Student: The target is the sulfur carrier protein ThiS from Moorella: MKVLLNGREEDVPTSVTIEQLLNSKKITPGAVIVVVNSEVVKRELWPDFVIKEQDQVEVIRIVGGG

The starting binder is an antibody Fv: VH: QVQLQESGGGLVQPRGSLKLSCAASGFTFSDYHMNWVRQAPGKGLEWVARILNEDSDYATYYADSVRDRFTISRDDSQSMLYLQMNNLKTEDTGIYYCVRFDEPFGAAYWGQGTTLTVSS VL: DIQLTQSPSSLAVSAGEKVTMNCKSSQNLLEKRYGKQLLAWYRQKPGQSPKLLIYWASDRASGVPDRFTGSGSGTDFTLTISSVQAEDLAVYYCKQDYDLTTFGGGTKLEIK

A model of the two together, with the target as the first chain:
Amino acid sequence: MKVLLNGREEDVPTSVTIEQLLNSKKITPGAVIVVVNSEVVKRELWPDFVIKEQDQVEVIRIVGGG
Amino acid sequence: QVQLQESGGGLVQPRGSLKLSCAASGFTFSDYHMNWVRQAPGKGLEWVARILNEDSDYATYYADSVRDRFTISRDDSQSMLYLQMNNLKTEDTGIYYCVRFDEPFGAAYWGQGTTLTVSS
Amino acid sequence: DIQLTQSPSSLAVSAGEKVTMNCKSSQNLLEKRYGKQLLAWYRQKPGQSPKLLIYWASDRASGVPDRFTGSGSGTDFTLTISSVQAEDLAVYYCKQDYDLTTFGGGTKLEIK
């Protein structure tokens, strides 16, 4: 299936979770925020959050504590 | 278990120098930004400096009160955070905390603090 | 440089009472990239290191009791303790991360 990851189209497995997506792209979870369709998804939800076809996913690196 | 342990505090004369250390364990140190926060006796908290993680090229940031006098650094191979403090002033006196802010994940981790006293 | 002004500087209340304390920022703290107010609340009990209570203005940190509530947006933020307990004796600090990091001056809470 196709998703947008930081503005680029990506082919990803069906039923992929946020955690699996980050692992497949070798994105370290420290100091990042994940936004799906303009909504923040907290880290505790990443293992069980299933990404859908054409979801817009933003991975944002933070500089401060929040 | 995330643990942060500061060391290297002591008594120093004005214009002296001292290097603080913080030993980290229980997490992948290179993944996280690290901070120093201080507290003068009977006063509030003051953020001092931050060094970003490896993925952010170890960028450094300082409070105006310490810029050009203090240098934050890290050794990821030993999971160590450092604060080199030069040209110390009496107003630098306080407890210095090593801190990993992890607020988007509901957490923050503080060491026990190490005490610096700058006195004539 | 973002300044945080906390009020009151101190207060004393009886156990079971509701407490409200305020934090005012010199600048708007909304991070538009992910729609969060970059304002946190910390509690420091006597002789202890600070502990995170609230982040993103209103989200409780892990293990924080629901009697602690954060609210507000933009420049005006509030920490409320709905029924104060004896162990709530502490100094409470707000912290911003919008531009560098700064703490407020603190609000000291005493329990009669």

Where do they meet?

Tutor: The antibody surrounds the target's tail, Ile62 to Gly66, and reaches the Thr28 to Ala31 loop, a hydrophobic patch around Ile33 and Ile60, and the basic Lys42, Arg43 and Arg61. Antibody residues are labelled heavy or light and numbered sequentially along each chain. All structures and binding outcomes here are computed from modelled complexes, not measured.

Student: Heavy Asp31 in CDR-H1 rests against target Thr28. With D31Y, does binding drop?

Tutor: No, it is predicted to climb, making this the current lead. Tyrosine keeps Thr28 and also reaches target Pro29, probably because its ring offers proline a broad nonpolar face.

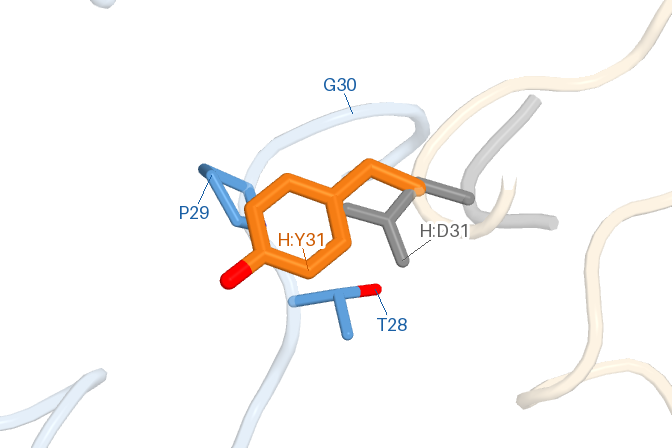
Heavy D31Y beside target Thr28, Pro29 and Gly30, with the old side chain gray, the new one orange and target residues blue. The close-ups each come from a single predicted structure, whose polar contacts are dashed; the text counts only contacts that most of the models share.

Student: What do you predict for heavy Y32E + light D97Y? Heavy Tyr32 lies on target Gly30, and light Asp97 in CDR-L3 on Gly65.

Tutor: Complex formation is predicted to be disfavoured. Both replacements only graze the target, and heavy His33 loses target Val63. Close fit against the glycines seems to suffer, though either mutation could be responsible.

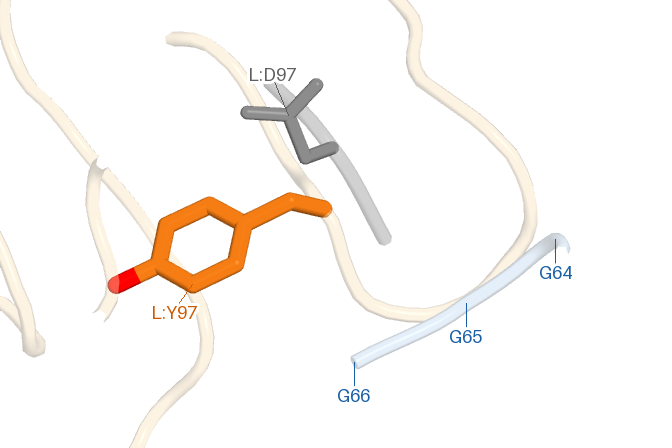
Light D97Y near target Gly64, Gly65 and Gly66.

Student: Heavy Asp55 in CDR-H2 hydrogen-bonds to target Thr28, and light Arg33 in CDR-L1 contacts Ile60. Is the complex favoured or disfavoured by heavy D55E + light R33V?

Tutor: Strongly disfavoured in the prediction, with no reliable pose. Glutamate may overshoot Thr28, or valine may fall short of Ile60.

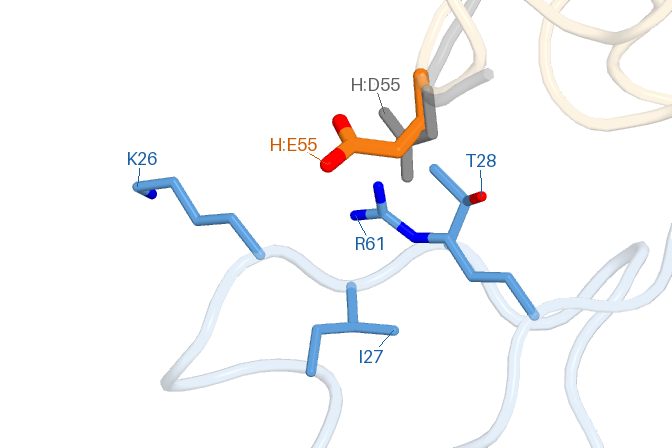
Heavy D55E laid onto the earlier pose, near target Thr28 and Arg61.

Student: Can I order heavy D55L + light Y34I without losing binding? Besides heavy Asp55, it replaces light Tyr34, which covers target Ile33, Val40, Ile60 and Ile62 and bonds to Gly66.

Tutor: Yes, predicted binding holds about steady, though the lead stays. Heavy Leu55 meets target Ile27 and Arg61, with a backbone hydrogen bond to the latter, while light Ile34 keeps only Ile33 and Val40. The new contacts may offset the losses.

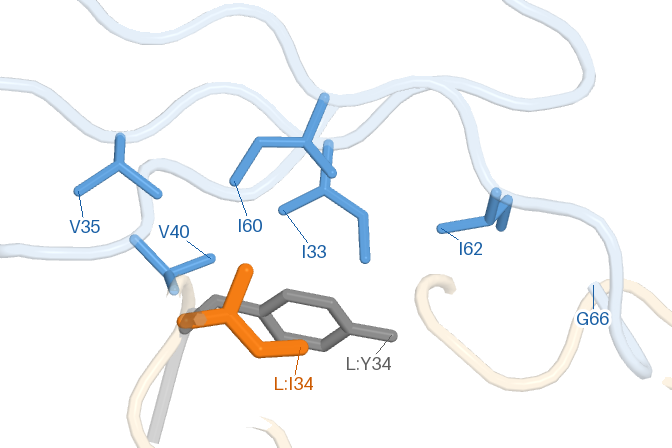
Light Y34I facing target Ile33, Val40, Ile60 and Ile62.

Student: What would you expect from heavy Y32Q + F105N? Tyr32 touches target Gly30, and Phe105 in CDR-H3 leans on Arg43.

Tutor: Probably little change in predicted binding. Heavy Gln32 only brushes Gly30, heavy Asn105 still meets Arg43, and heavy Asp102 loses its salt bridge to that arginine. Neither ring seems essential.

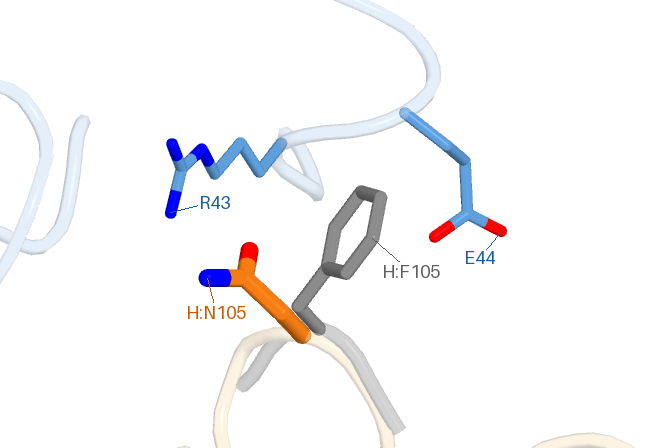
Heavy F105N beside target Arg43 and Glu44.

Student: Judge heavy D55H + light Y55S. Heavy Asp55 holds target Thr28, and the framework's light Tyr55 hydrogen-bonds to Lys42. Does binding drop?

Tutor: Yes, predicted binding drops steeply, and no convincing complex emerges. Histidine may fit poorly by Thr28, and serine is probably too short for Lys42, but their effects can't be separated.

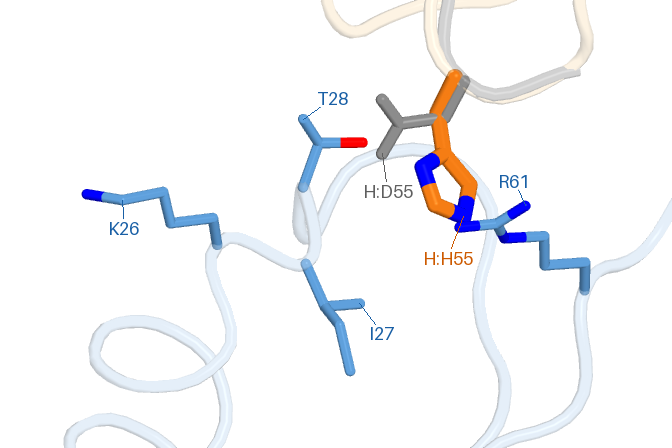
Heavy D55H laid onto the earlier pose, near target Thr28 and Arg61.

Student: Predict the outcome of heavy Y31R + D102Q. Tyr31 covers target Thr28 and Pro29, and Asp102 in CDR-H3 pairs with Arg43.

Tutor: Complex formation is predicted to be heavily disfavoured, without a dependable pose. Adding positive charge while removing an acid plausibly suits this basic surface badly.

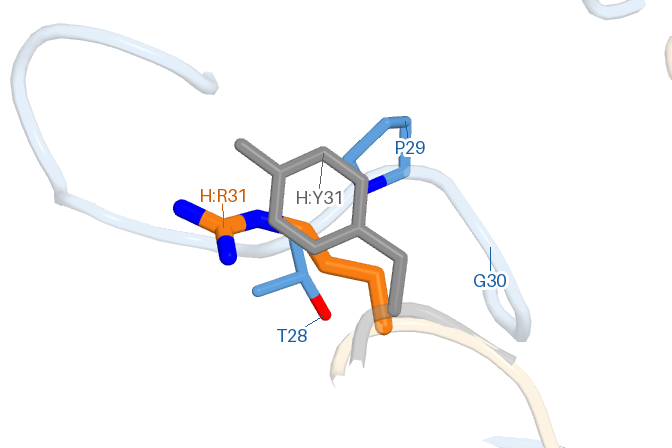
Heavy Y31R laid onto the earlier pose, by target Thr28, Pro29 and Gly30.

Student: Heavy Pro104 in CDR-H3 sits against target Ile33 and Gly66. Does P104H favour or disfavour the complex?

Tutor: Neither, by the prediction, so it isn't kept. Histidine retains both, adds target Ile62 and hydrogen-bonds to the Gly66 backbone. The contacts don't explain why this brings no gain.

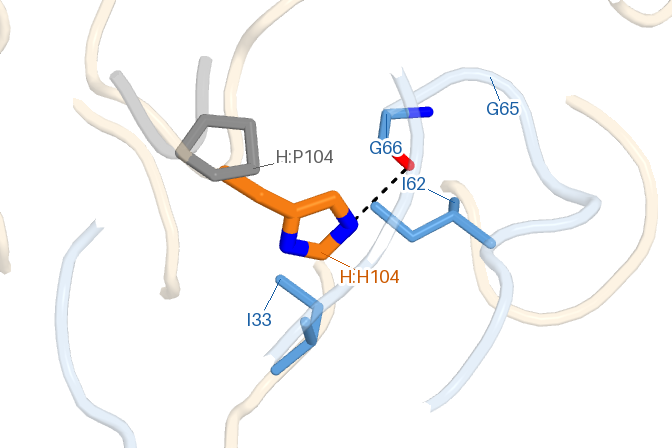
Heavy P104H among target Ile33, Ile62, Gly65 and Gly66.

Student: Is heavy P104D + light L38V safe to order? It changes that same proline, plus light Leu38 in CDR-L1, which touches target Gly66.

Tutor: No, predicted binding falls sharply. Heavy Asp104 lies against target Ile33 and Ile62 and makes a backbone bond with Gly66, while light Val38 loses steady contact. Burying a charge among isoleucines may be costly, as may uncovering the tail.

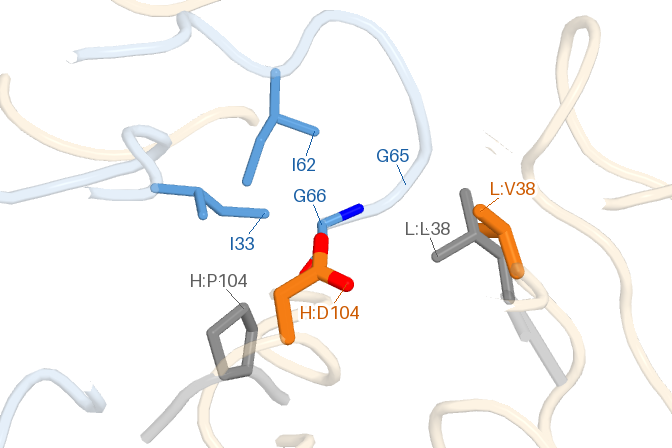
Heavy P104D + light L38V near target Ile33, Ile62 and Gly66.

Student: Heavy Arg50 in CDR-H2 lies against target Val63 and bonds to its backbone, while heavy Phe105 contacts Arg43. What would R50E + F105T do?

Tutor: Probably weaken binding greatly, the model says. Heavy Glu50 only skims the tail, and heavy His33 and Leu52 lose Val63. Heavy Thr105 keeps Arg43, though the Asp102 salt bridge goes. Since asparagine at 105 is tolerated, I suspect the dismantled Val63 pocket.

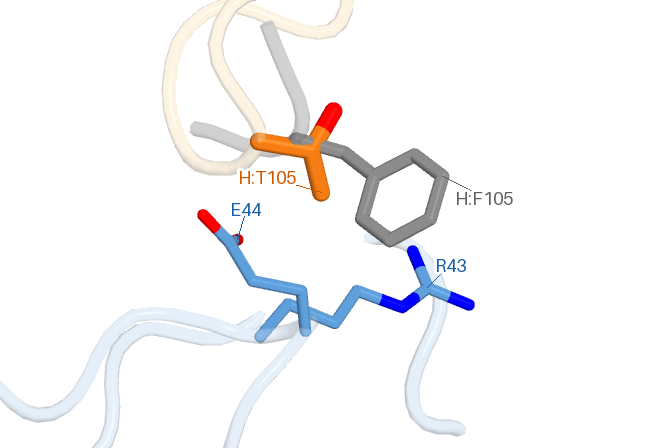
Heavy F105T beside target Arg43 and Glu44.

Student: Light Arg33 lies along target Ile60. Does binding drop with R33F alone?

Tutor: Yes, drastically in the prediction, leaving no trustworthy pose. The valine mutant fails similarly, so this position may need arginine's flexible reach and charge, perhaps because target Glu58 is nearby.

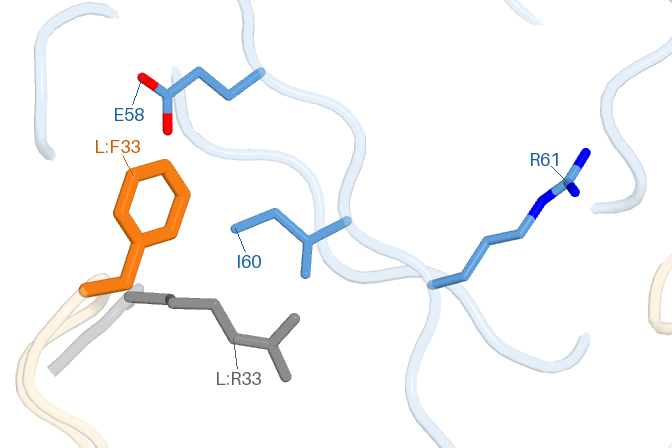
Light R33F laid onto the earlier pose, by target Glu58, Ile60 and Arg61.

Student: What is your prediction for heavy D102N + light L38Y? The aspartate pairs with target Arg43, and the leucine touches Gly66.

Tutor: Strongly disfavoured, with no well-defined complex predicted. Asparagine gives up the charge and tyrosine may crowd the tail. Both mutants that neutralise heavy Asp102 fare badly, but each carries another mutation.

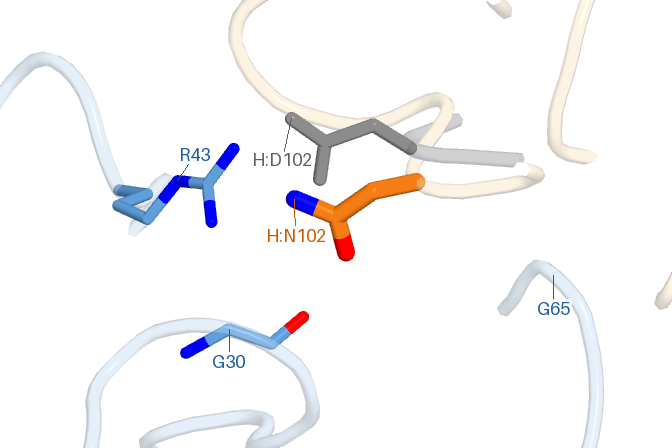
Heavy D102N laid onto the earlier pose, near target Gly30, Arg43 and Gly65.

Student: Heavy Glu103 in CDR-H3 makes a backbone-to-backbone hydrogen bond with target Gly65. Is the complex favoured or disfavoured by E103D?

Tutor: Neither; predicted formation is essentially unaffected. Aspartate keeps the bond and rests against Gly65. A main-chain interaction presumably cares little about side-chain length.

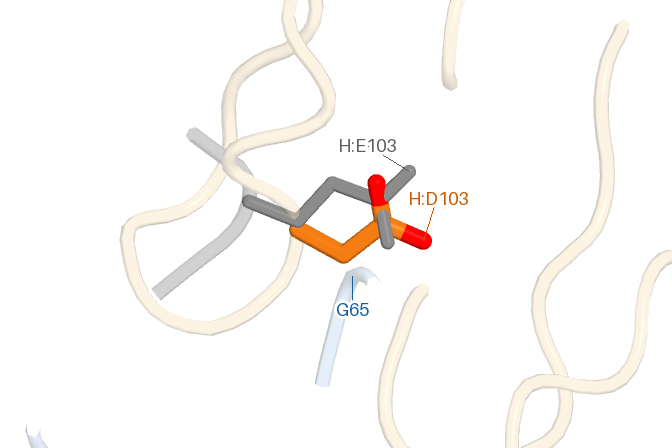
Heavy E103D next to target Gly65.

Student: Light Asp97 touches target Gly65. Can I order D97N without worrying?

Tutor: Yes, binding is expected to hold steady, so the lead is unchanged. Asparagine contacts target Gly64 and bonds to the Gly65 backbone, while heavy Arg50 loses its bond to Val63. Small size may matter more here than charge.

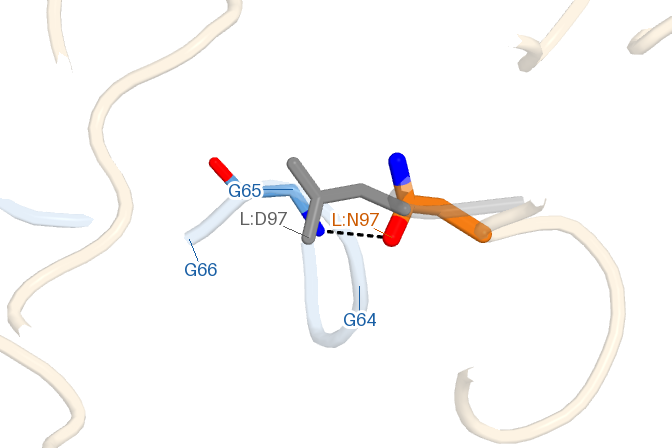
Light D97N alongside target Gly64, Gly65 and Gly66.

Student: What would you expect from heavy S56D + P104H? Ser56 in CDR-H2 has no lasting target contact, and Pro104 touches target Ile33 and Gly66.

Tutor: Probably stronger binding, and on that prediction it becomes the current lead. Heavy Asp56 forms a salt bridge with target Arg61. Heavy His104 meets Ile33, Ile62 and Gly65 and bonds to the Gly64 backbone. P104H alone is neutral, so the salt bridge is the likelier cause, though the two may cooperate.

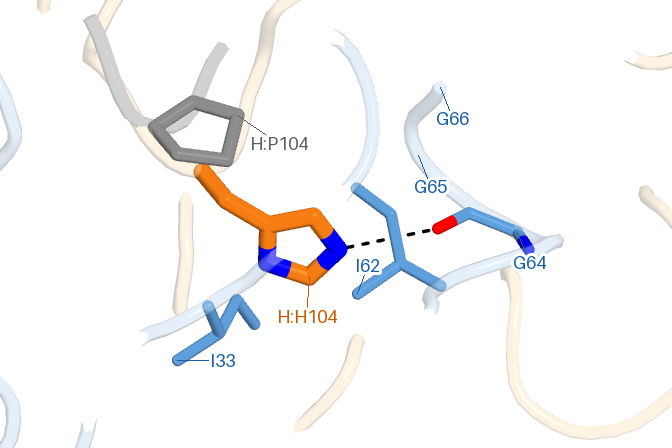
Heavy P104H among target Ile33, Ile62, Gly64 and Gly65.

Student: Judge heavy D55N + F105W. Asp55 bonds to the side chain and backbone of target Thr28, and Phe105 now touches Lys42, Arg43 and Trp46. Does binding drop?

Tutor: Yes, it is predicted to drop. Heavy Asn55 keeps only the side-chain bond. Heavy Trp105 holds Arg43 but shifts toward target Gly30 and Ile62, and heavy His33 loses Val63 and Gly66. The larger ring may displace the tail, though the asparagine could contribute.

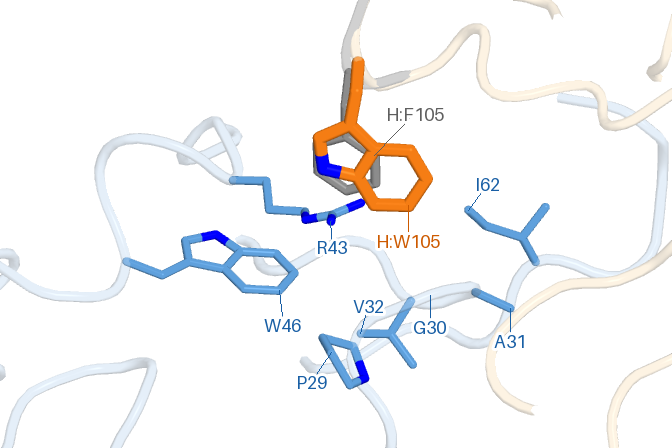
Heavy F105W near target Gly30, Arg43, Trp46 and Ile62.

Student: Predict heavy F105V + light Y98I. The phenylalanine touches target Lys42, Arg43 and Trp46, while the CDR-L3 tyrosine makes no consistent contact.

Tutor: Complex formation is predicted to be favoured, so this is now the current lead. Heavy Val105 touches only Arg43, and light Ile98 stays off the target. Heavy His104 gains a backbone bond with target Gly65, and light Arg33 bonds to the Arg61 backbone, while some other tail contacts go. Less bulk may let the loops settle, but neither mutation is tested alone.

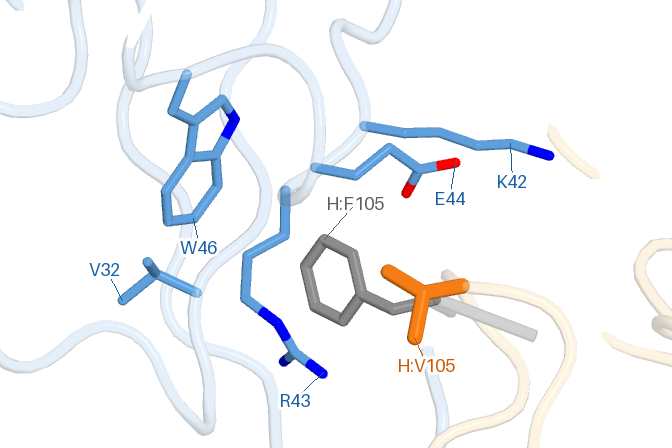
Heavy F105V near target Lys42, Arg43 and Trp46.

Student: Heavy Tyr31 covers target Thr28 and Pro29, and light Tyr55 bonds to Lys42. Is the complex favoured or disfavoured by heavy Y31H + light Y55W?

Tutor: Disfavoured, according to the prediction. Heavy His31 loses Pro29, and light Trp55 touches Lys42 without the hydrogen bond. Either loss could explain it.

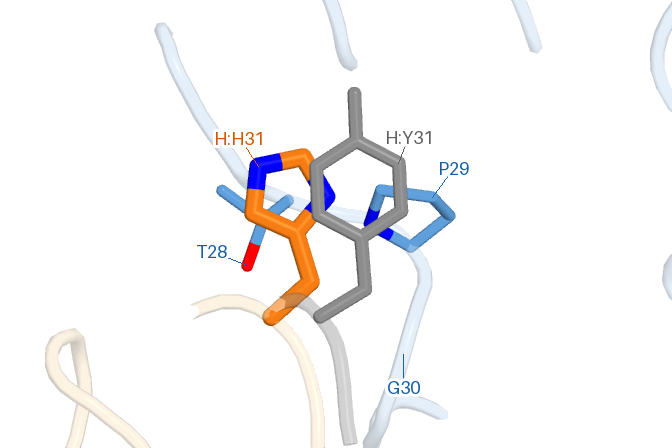
Heavy Y31H beside target Thr28, Pro29 and Gly30.

Student: Which design comes out best overall?

Tutor: The one with heavy D31Y + S56D + P104H + F105V and light Y98I. It has a confidently modelled interface and is predicted to bind far better than the start: VH: QVQLQESGGGLVQPRGSLKLSCAASGFTFSYYHMNWVRQAPGKGLEWVARILNEDDDYATYYADSVRDRFTISRDDSQSMLYLQMNNLKTEDTGIYYCVRFDEHVGAAYWGQGTTLTVSS VL: DIQLTQSPSSLAVSAGEKVTMNCKSSQNLLEKRYGKQLLAWYRQKPGQSPKLLIYWASDRASGVPDRFTGSGSGTDFTLTISSVQAEDLAVYYCKQDIDLTTFGGGTKLEIK

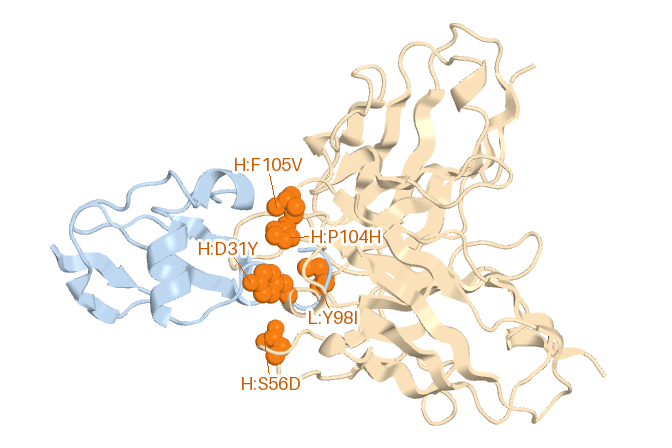
The final complex, with the target pale blue, the binder pale orange and the changed side chains as orange spheres.

Student: So what does this target want from a binder?

Tutor: The predictions favour a snug hold on its tail. Heavy His33, Arg50, Leu52 and Tyr61 enclose target Val63, while heavy Glu103 and His104 and light Leu38, Trp56 and Asp97 line the glycines, several through hydrogen bonds to the target backbone. Heavy 103 accepts either acid, and light 97 accepts asparagine.

Around the tail, they favour an aromatic ring at heavy 31 for target Pro29, acids at heavy 55 and 56 by Arg61 and at heavy 102 for Arg43, and a tyrosine hydroxyl at light 55 for Lys42. Light 33 prefers arginine beside target Ile60, light Tyr34 covers the hydrophobic patch, and heavy 105 can be as small as valine.

The clearest thing to avoid is phenylalanine at light 33. Evidence from paired mutations also argues against reversing the charge at heavy 50, neutralising heavy 102, putting an acid at heavy 104, resizing light 38 or adding bulk at heavy 105 or light 97.